The binder covered a surface of the target where β-strands carrying aromatic side chains met polar loops and a neighbouring helix. The target was an HTH LytTR-type domain-containing protein from Lactococcus, possibly a single domain of it, and the binder was a 69-residue minibinder. All structures were predicted, and each effect was obtained by comparing computed interfaces rather than by measurement.

Target sequence: MKLKKQIDPNIEEAEIVIVARRQEEFSAIVKEYHLEDLSSIDNEKLYLATNKGFEIVNIREILYLKSEKNYLDFHMTDGVIRVRSPLYFYEKKLALNFIKISRNTLVNFEQIRRLETDFVYGVLLYLGNEKLPVSRKYLANINKKLEEGAKK

Starting binder sequence: HLALSPSERIVEKLLDLLENRSDELSLETISMIASQAMGIAARLPDPEKRRRYVERVPRRYREILEANQ

Computed backbone of the complex, before any changes:
């Protein structure tokens, strides 16, 4: 890993620039050097237009999204925020840290406390106080994400 | 010549939809446009432009909600 020095008296605040070949390399550097508070992922916010106005949410505090018809529920650690939106809109916005586990559910990979495999029930993900089944068509998404985060 | 950055052009187009075409749009589409505009506006590098757009987007969205009551 290389370090570059640049002094610019015109900047308003100091910057950390991470140039990485792959996303998993970027995330590993953020974790190793405890830069989570400075990371765009850790500090990134969504501005959700609800039927009562805007709500501001930290992406890292989202457990999962679940859609029903024209509504999309953001399951947070402290409640649920409902917007009128299709799931696909947020699939694109959240693609770096969220995985699709069924037609209607998108899960924050960093919020999974436990993954349980059972040849009778398949894969169960534990988030907050809930457990969510992974649909068979979407099992590959779990495996892909595990390979991206795992050693080797 | 007043030059807009790519992000500013997108925010201005999204605001134009909200301000001038909201009666042609579903509440679902309005919600998606407003959320996207706010997200882009909040990340503008120029603090003065960021402040103006971050104030303007929620104000227009609330006006649309009130008009649909």
């Amino acid at each position: 890993m290389k370090l570059k020095k640049q002094i610019d008296p015109n900047i308003e605040e100091a910057e950390i620039v991470i140039v990485a070949r792959r996303q998993e390399e970027f995330s590993a550097i953020v974790k190793e050097y405890h830069l989570e508070d400075l990371s765009s992922i850790d500090n990134e916010k969504l501005y959700l237009a609800t039927n009562k106005g805007f709500e501001i949410v930290n992406i890292r505090e989202i457990l999962y999204l679940k859609s029903e018809k024209n509504y999309l529920d953001f399951h947070m650690t402290d409640g649920v925020i409902r917007v009128r939106s299709p799931l696909y809109f947020y699939e694109k916005k959240l693609a770096l840290n969220f995985i699709k586990i069924s037609r209607n559910t998108l899960v924050n990979f960093e919020q999974i406390r436990r993954l349980e495999t059972d040849f009778v029930y398949g894969v169960l993900l534990y988030l907050g106080n809930e457990k969510l089944p992974v649909s068979r068509k979407y099992l590959a998404n779990i495996n892909k994400k595990l390979e991206e985060g795992a050693k080797k | 010549h007043l030059a807009l950055s790519p992000s500013e052009r997108i925010v201005e187009k999204l605001l134009d939809l909200l301000e001038n075409r909201s009666d042609e749009l579903s509440l679902e589409t309005i919600s998606m446009i407003a959320s996207q505009a706010m997200g882009i506006a909040a990340r503008l590098p120029d603090p003065e432009k960021r402040r103006r757009y971050v104030e303007r987007v929620p104000r227009r969205y609330r006006e649309i909600l009130e008009a649909n009551q």

Binder helix 2 initially ran from target R84, P86 and F89 past Y47 to E44, while helix 3 covered target F54 and the loop preceding it. All mutations were in the binder, and each step began from the best design so far.

## Step 1: M32I/V57F/R62H

With M32I/V57F/R62H, binding was expected to decrease sharply relative to the starting design. M32 had rested against target P86 and F89, V57 against F54, and R62 had grazed K52. The variant could not be placed reliably. A branched isoleucine or a bulky phenylalanine may have spoiled the hydrophobic fit, but their effects were not separated.

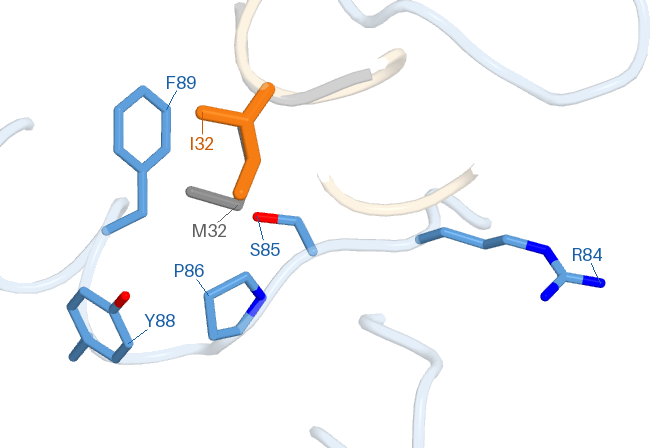
M32I near target P86 and F89, with the old side chain in gray, the new one in orange and target residues in blue. Throughout, dashed lines are the polar contacts of just the one model drawn; the discussion ignores those that don't recur across predictions.

## Step 2: S35L/R43K

Under S35L/R43K, the interface was predicted to become much weaker. In helix 2, S35 had hydrogen-bonded to the backbone of target Y47 and A49, and R43 had formed a salt bridge with target E44. No dependable pose emerged. Lysine kept the positive charge, so crowding by leucine against the strand seemed the likelier cause.

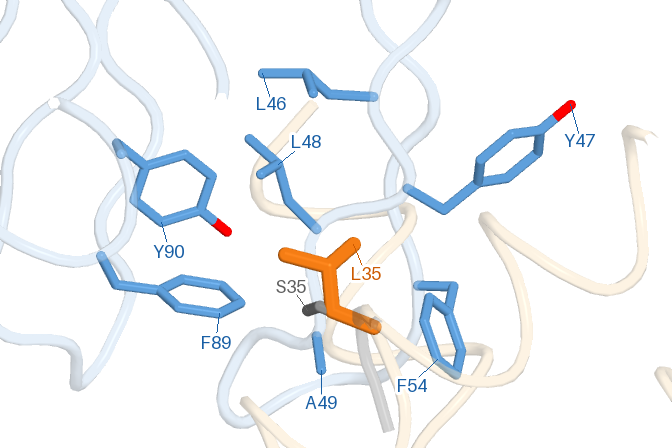
S35L near target Y47, A49 and F89, with the variant laid onto the earlier pose.

## Step 3: M32L/Y61T/R62L

Modelled binding after M32L/Y61T/R62L was far weaker. Y61, in helix 3, had lain against target A49, T50, G53 and F54 and hydrogen-bonded to the backbone of A49 and T50. Threonine was probably too short to do the same, although the new pose was uncertain and the other mutations may have contributed.

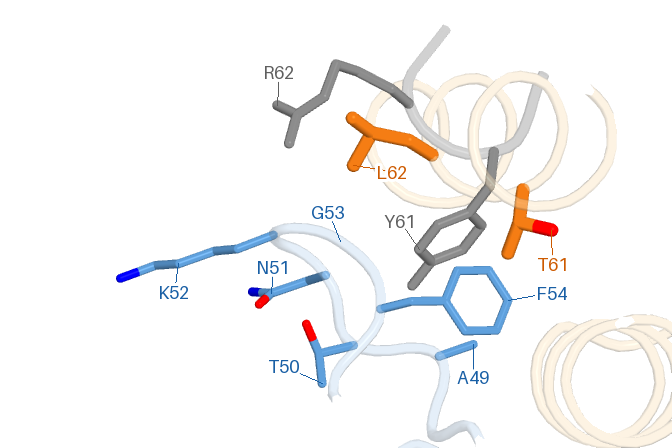
Y61T and R62L beside the target segment from A49 to F54.

## Step 4: S31K/M32I/R43K

S31K/M32I/R43K, compared with the best design so far, was predicted to reduce affinity greatly. S31 had hydrogen-bonded to the backbone of target A49, where a long, charged lysine may not have fitted. The complex was too uncertain to test this, and M32I and R43K had each appeared in an earlier unfavourable combination.

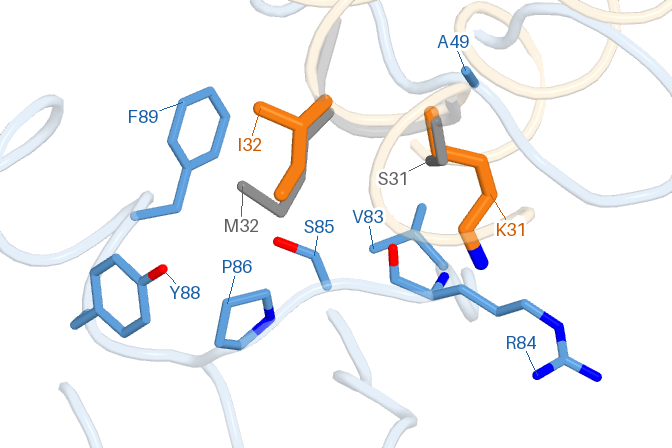
M32I and S31K near target A49, R84 and P86, with the variant laid onto the earlier pose.

## Step 5: S35A/Y61F/L65V

Once S35A/Y61F/L65V was introduced, binding was expected to decrease. The mutations removed the hydroxyls of S35 and Y61, both partners of the target backbone, and shortened L65, which had touched target N51. Lost hydrogen bonding at position 61 was one plausible cause, but no trustworthy pose was available to confirm it.

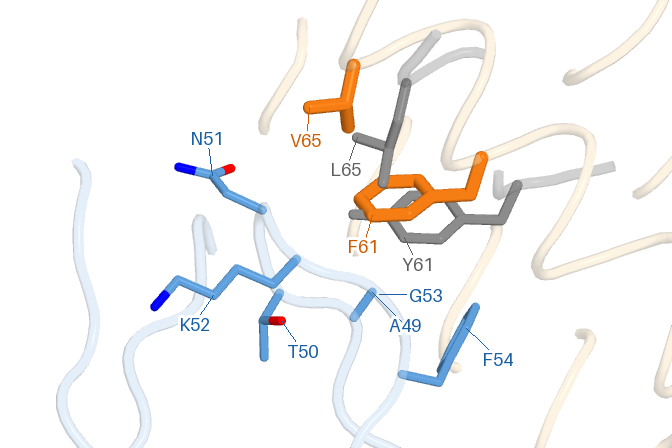
Y61F and L65V near target A49, T50, N51 and F54.

## Step 6: S7L

Under S7L, the computed interface became weaker. S7, in helix 1, had made no consistent contact with the target. The leucine only brushed target E13, and the binder shifted its pose. So marginal a contact did not explain the loss.

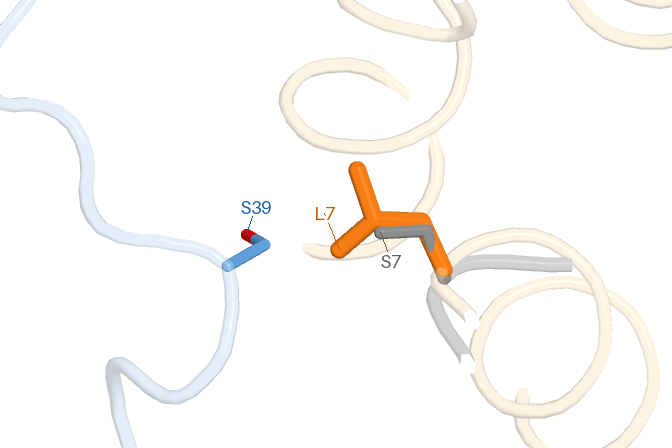
S7L near target S39, with the old binder laid onto the new pose.

## Step 7: V57I/R62K/L65D

Predicted binding after V57I/R62K/L65D was much weaker. These helix 3 residues had met target F54, K52 (lightly) and N51, respectively, and the variant found no well-defined position. V57I and R62K were conservative, whereas L65D replaced a nonpolar contact with a charge that may have been costly to shield from water.

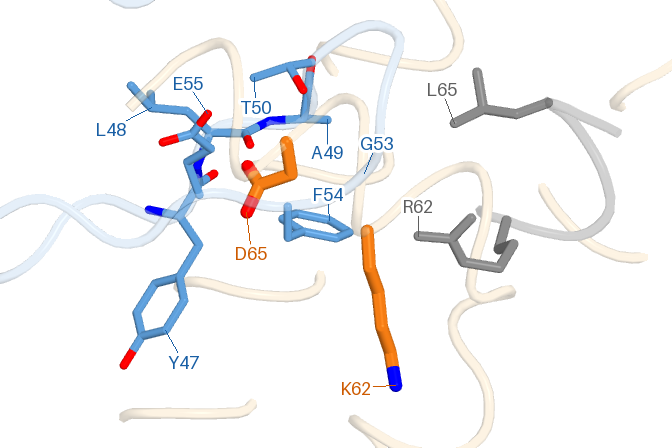
L65D and R62K near target T50, G53 and F54, with the variant laid onto the earlier pose.

## Step 8: E28R/M38K/L65F

E28R/M38K/L65F was predicted to lower affinity substantially. E28 had lain against target R84 and P86, M38 against Y47 and F54, and L65 against N51. The new contacts could not be established. Arginine may have repelled target R84, and lysine was probably a poor substitute for methionine against aromatic rings.

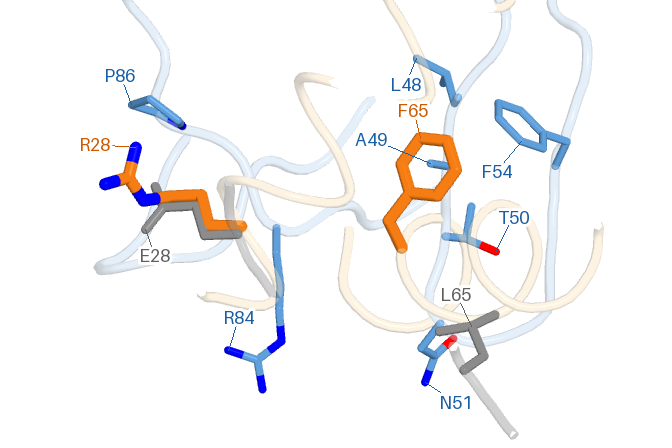
E28R and L65F with target N51, R84 and P86, the variant being laid onto the earlier pose.

## Step 9: Y61S

With Y61S alone, binding was expected to fall steeply. Serine retained a hydroxyl but lacked the ring that had covered target A49, T50, G53 and F54, and no reliable complex resulted. This step isolated the importance of Y61, whose ring presumably both filled the site and carried its hydroxyl to the target backbone.

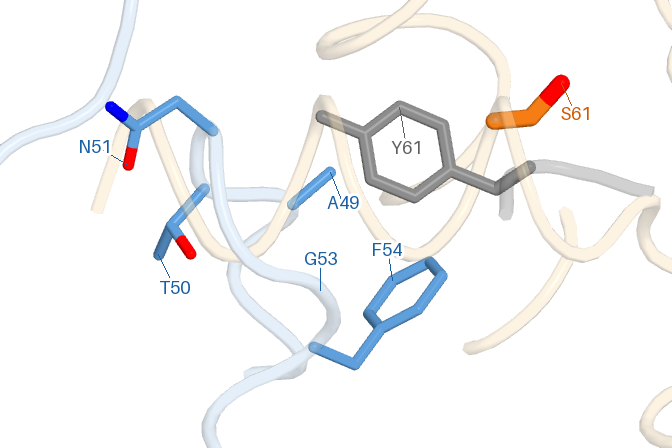
Y61S near target A49, T50, G53 and F54, with the variant laid onto the earlier pose.

## Step 10: A42G/R43L

Under A42G/R43L, the interface was predicted to become far weaker. The mutations removed the methyl group that had touched target Y47 and the charge that had paired with target E44. Glycine may also have loosened helix 2, although the uncertain pose left the cause open.

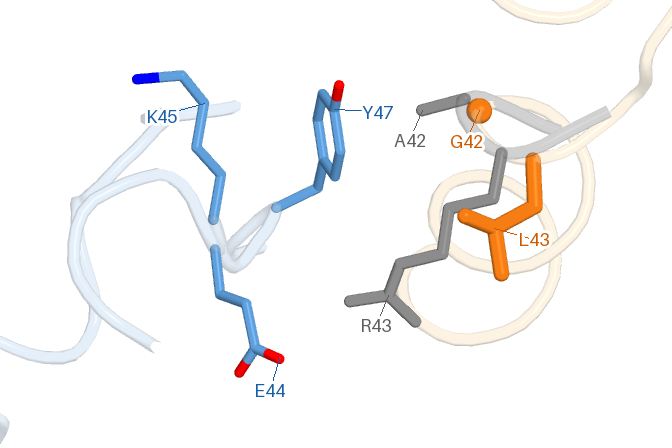
R43L and A42G beside target E44, K45 and Y47.

## Step 11: I10A/P58A

Modelled binding after I10A/P58A was stronger, and both mutations were carried forward. Position 10 had no steady target contact before or after, and A58 only grazed target F54, against which proline had packed. Binder E28 also lost its contact with target R84, and S35 its hydrogen bond to target A49. These losses did not explain the gain, which may have arisen within the binder, since alanine generally suits a helix better than proline.

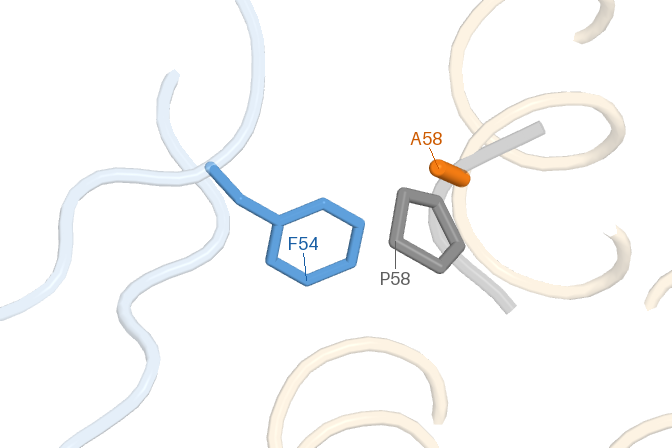
P58A beside target F54.

## Step 12: A42K/R43N/L65E

A42K/R43N/L65E, compared with the new best design, was predicted to reduce affinity greatly. K42 still touched target Y47. R43, by then hydrogen-bonded to the backbone of target K45, gave way to an asparagine that merely rested on target I41. E65 kept the contact with target N51 but lost K52, and binder Y61 lost target G53. Although S35 regained its bond to target A49, the losses at both edges apparently outweighed it.

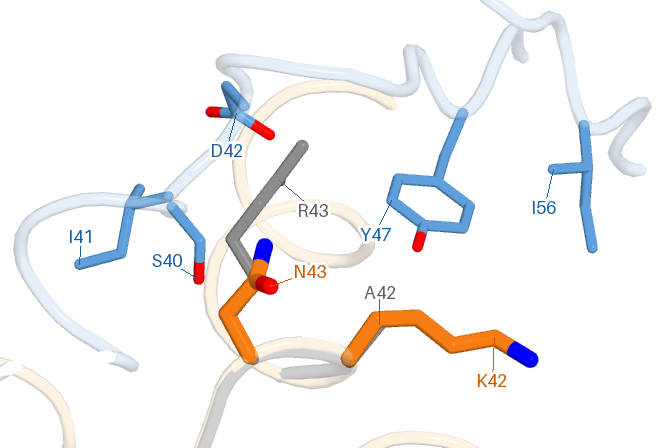
R43N and A42K near target I41, D42 and Y47, with the old binder laid onto the new pose.

## Step 13: Q36D

With Q36D, binding was expected to increase, and the mutation was retained. Glutamine had only skimmed target F89, whereas aspartate packed against it and formed a salt bridge with K93, in a nearby target loop. Binder S31 lost a contact with target R84. The gain belonged to this single mutation and most likely reflected the complementary charge.

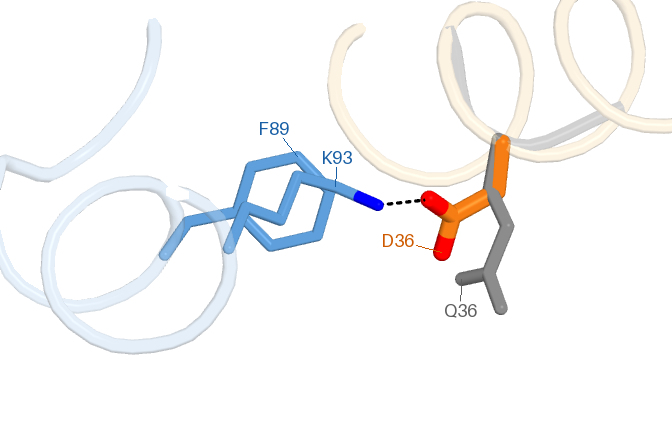
Q36D with target F89 and K93, the old binder being laid onto the new pose.

## Step 14: E28L/S35V/L65F

Under E28L/S35V/L65F, the modelled interface became much weaker. L28 added target R84 to existing contacts with S85 and P86, and F65 kept target N51 and K52. V35 exchanged a hydrogen bond to target Y47 for contact with F89, while binder S31 and R43 lost their bonds to the target backbone at A49 and K45. The branched valine may have held helix 2 off the strand.

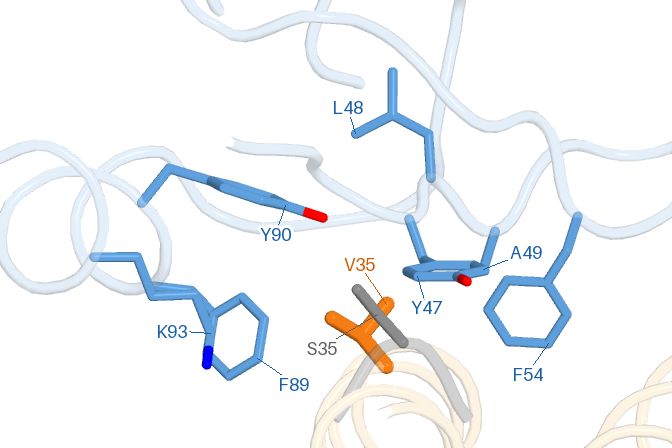
S35V among target Y47, A49, F54 and F89.

## Step 15: S7L

Predicted binding after S7L, now on a background of I10A/Q36D/P58A, was about the same, and the mutation was not kept. Neither serine nor leucine steadily contacted the target. The penalty seen in step 6 thus appeared to depend on the surrounding design.

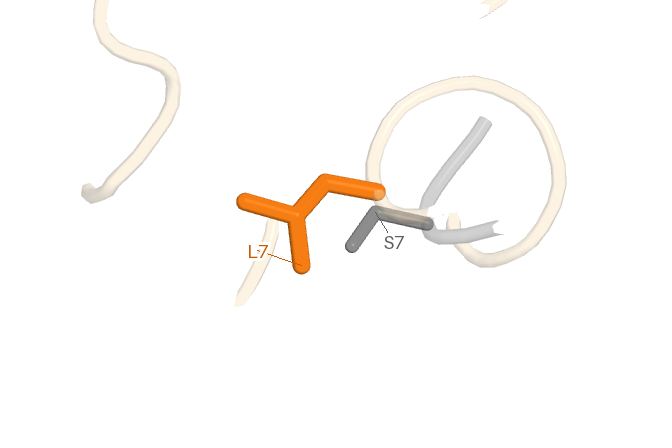
S7L, with no target residue close enough to be drawn.

## Step 16: L14R/E28T/S35A

L14R/E28T/S35A was predicted to enhance affinity, and all three mutations were adopted. Position 14 remained without steady target contact. E28 had pressed on target S85 and P86, whereas T28 only brushed these and R84. A35 gave up the hydrogen bond to target Y47 and packed against F89. Binder S31 regained target R84, while A34 loosened from target F54.

No mutation could be credited alone, but the S35 hydroxyl was dispensable here. Its small size may have mattered more, and the loss in step 5 may have come from Y61F, L65V or the different background.

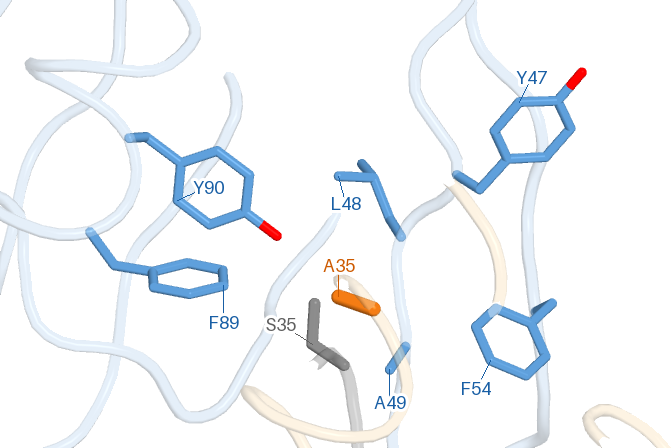
S35A among target Y47, A49, F54 and F89.

## Step 17: R43D/A58G/L65Y

With R43D/A58G/L65Y, binding was expected to decrease relative to the best design so far. R43 had hydrogen-bonded to the backbone of target D42 and K45, whereas D43 made no lasting contact. G58, like alanine, hardly touched target F54. Y65 kept target N51 and K52, adding contact with G53 and a hydrogen bond to the K52 backbone. These additions apparently did not offset the lost arginine or the flexibility of glycine.

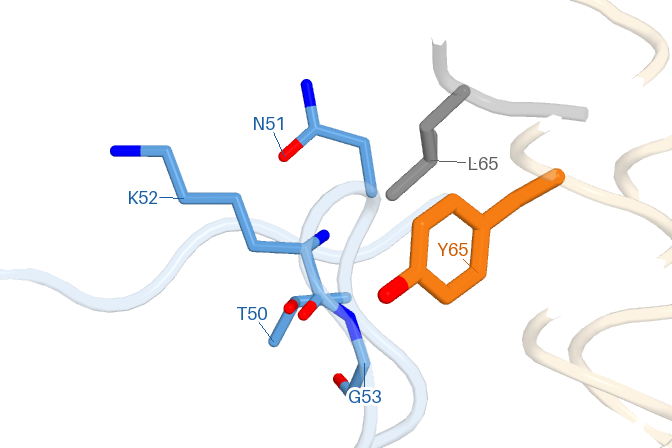
L65Y beside target T50, N51, K52 and G53.

## Step 18: P6N/A34Y/A58M

Under P6N/A34Y/A58M, the interface was predicted to become far weaker. P6 had lightly touched target E13, A34 target A49 and F54, and A58 target F54. The variant had no convincing pose. Two large side chains may have crowded target F54, suggesting that light contact did not imply spare room.

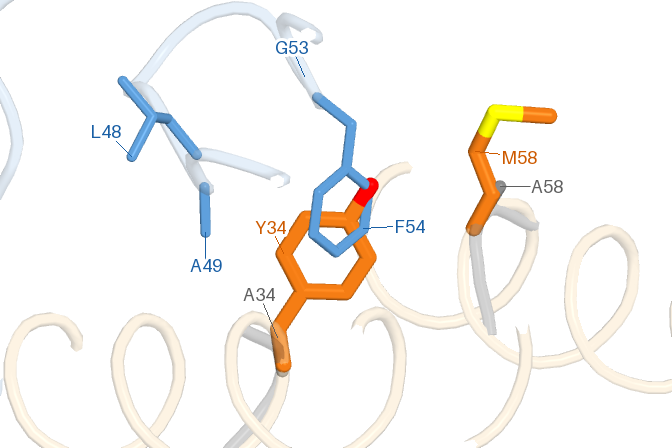
A34Y and A58M near target A49 and F54, with the variant laid onto the earlier pose.

## The resulting design and its interface

The best design overall came from step 16 and carried I10A/L14R/E28T/S35A/Q36D/P58A. Its interface was modelled with confidence, and its predicted binding was far stronger than at the start.

Final binder sequence: HLALSPSERAVEKRLDLLENRSDELSLTTISMIAADAMGIAARLPDPEKRRRYVERVARRYREILEANQ

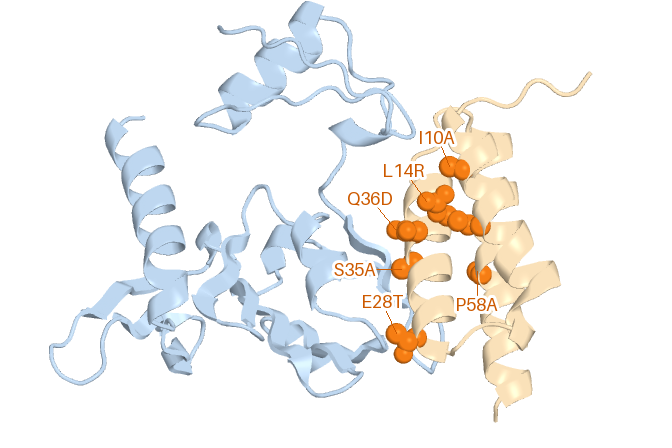
The whole final complex, with the target in pale blue, the binder in pale orange and side chains that differ from the start as orange spheres.

The predictions favoured a nonpolar centre of modest side chains, with binder M32 on target P86 and F89, M38 on Y47 and F54, A42 on Y47 and V57 on F54. Binder L27 and S31 met target R84, and L65 covered target N51 and K52. The clearest individual preferences were for tyrosine at binder position 61, combining ring packing with hydrogen bonds to the target backbone, and aspartate at 36, opposite target K93.

Less directly, combined mutations favoured arginine at binder position 43 to reach the target backbone, alanine or serine at 35, and alanine at 34 and 58. The predictions argued against shrinking Y61 and, on the evidence of combinations only, against bulk at 31, 34, 35 or 58, charge at 38, 42 or 65, and glycine in the contacting helices.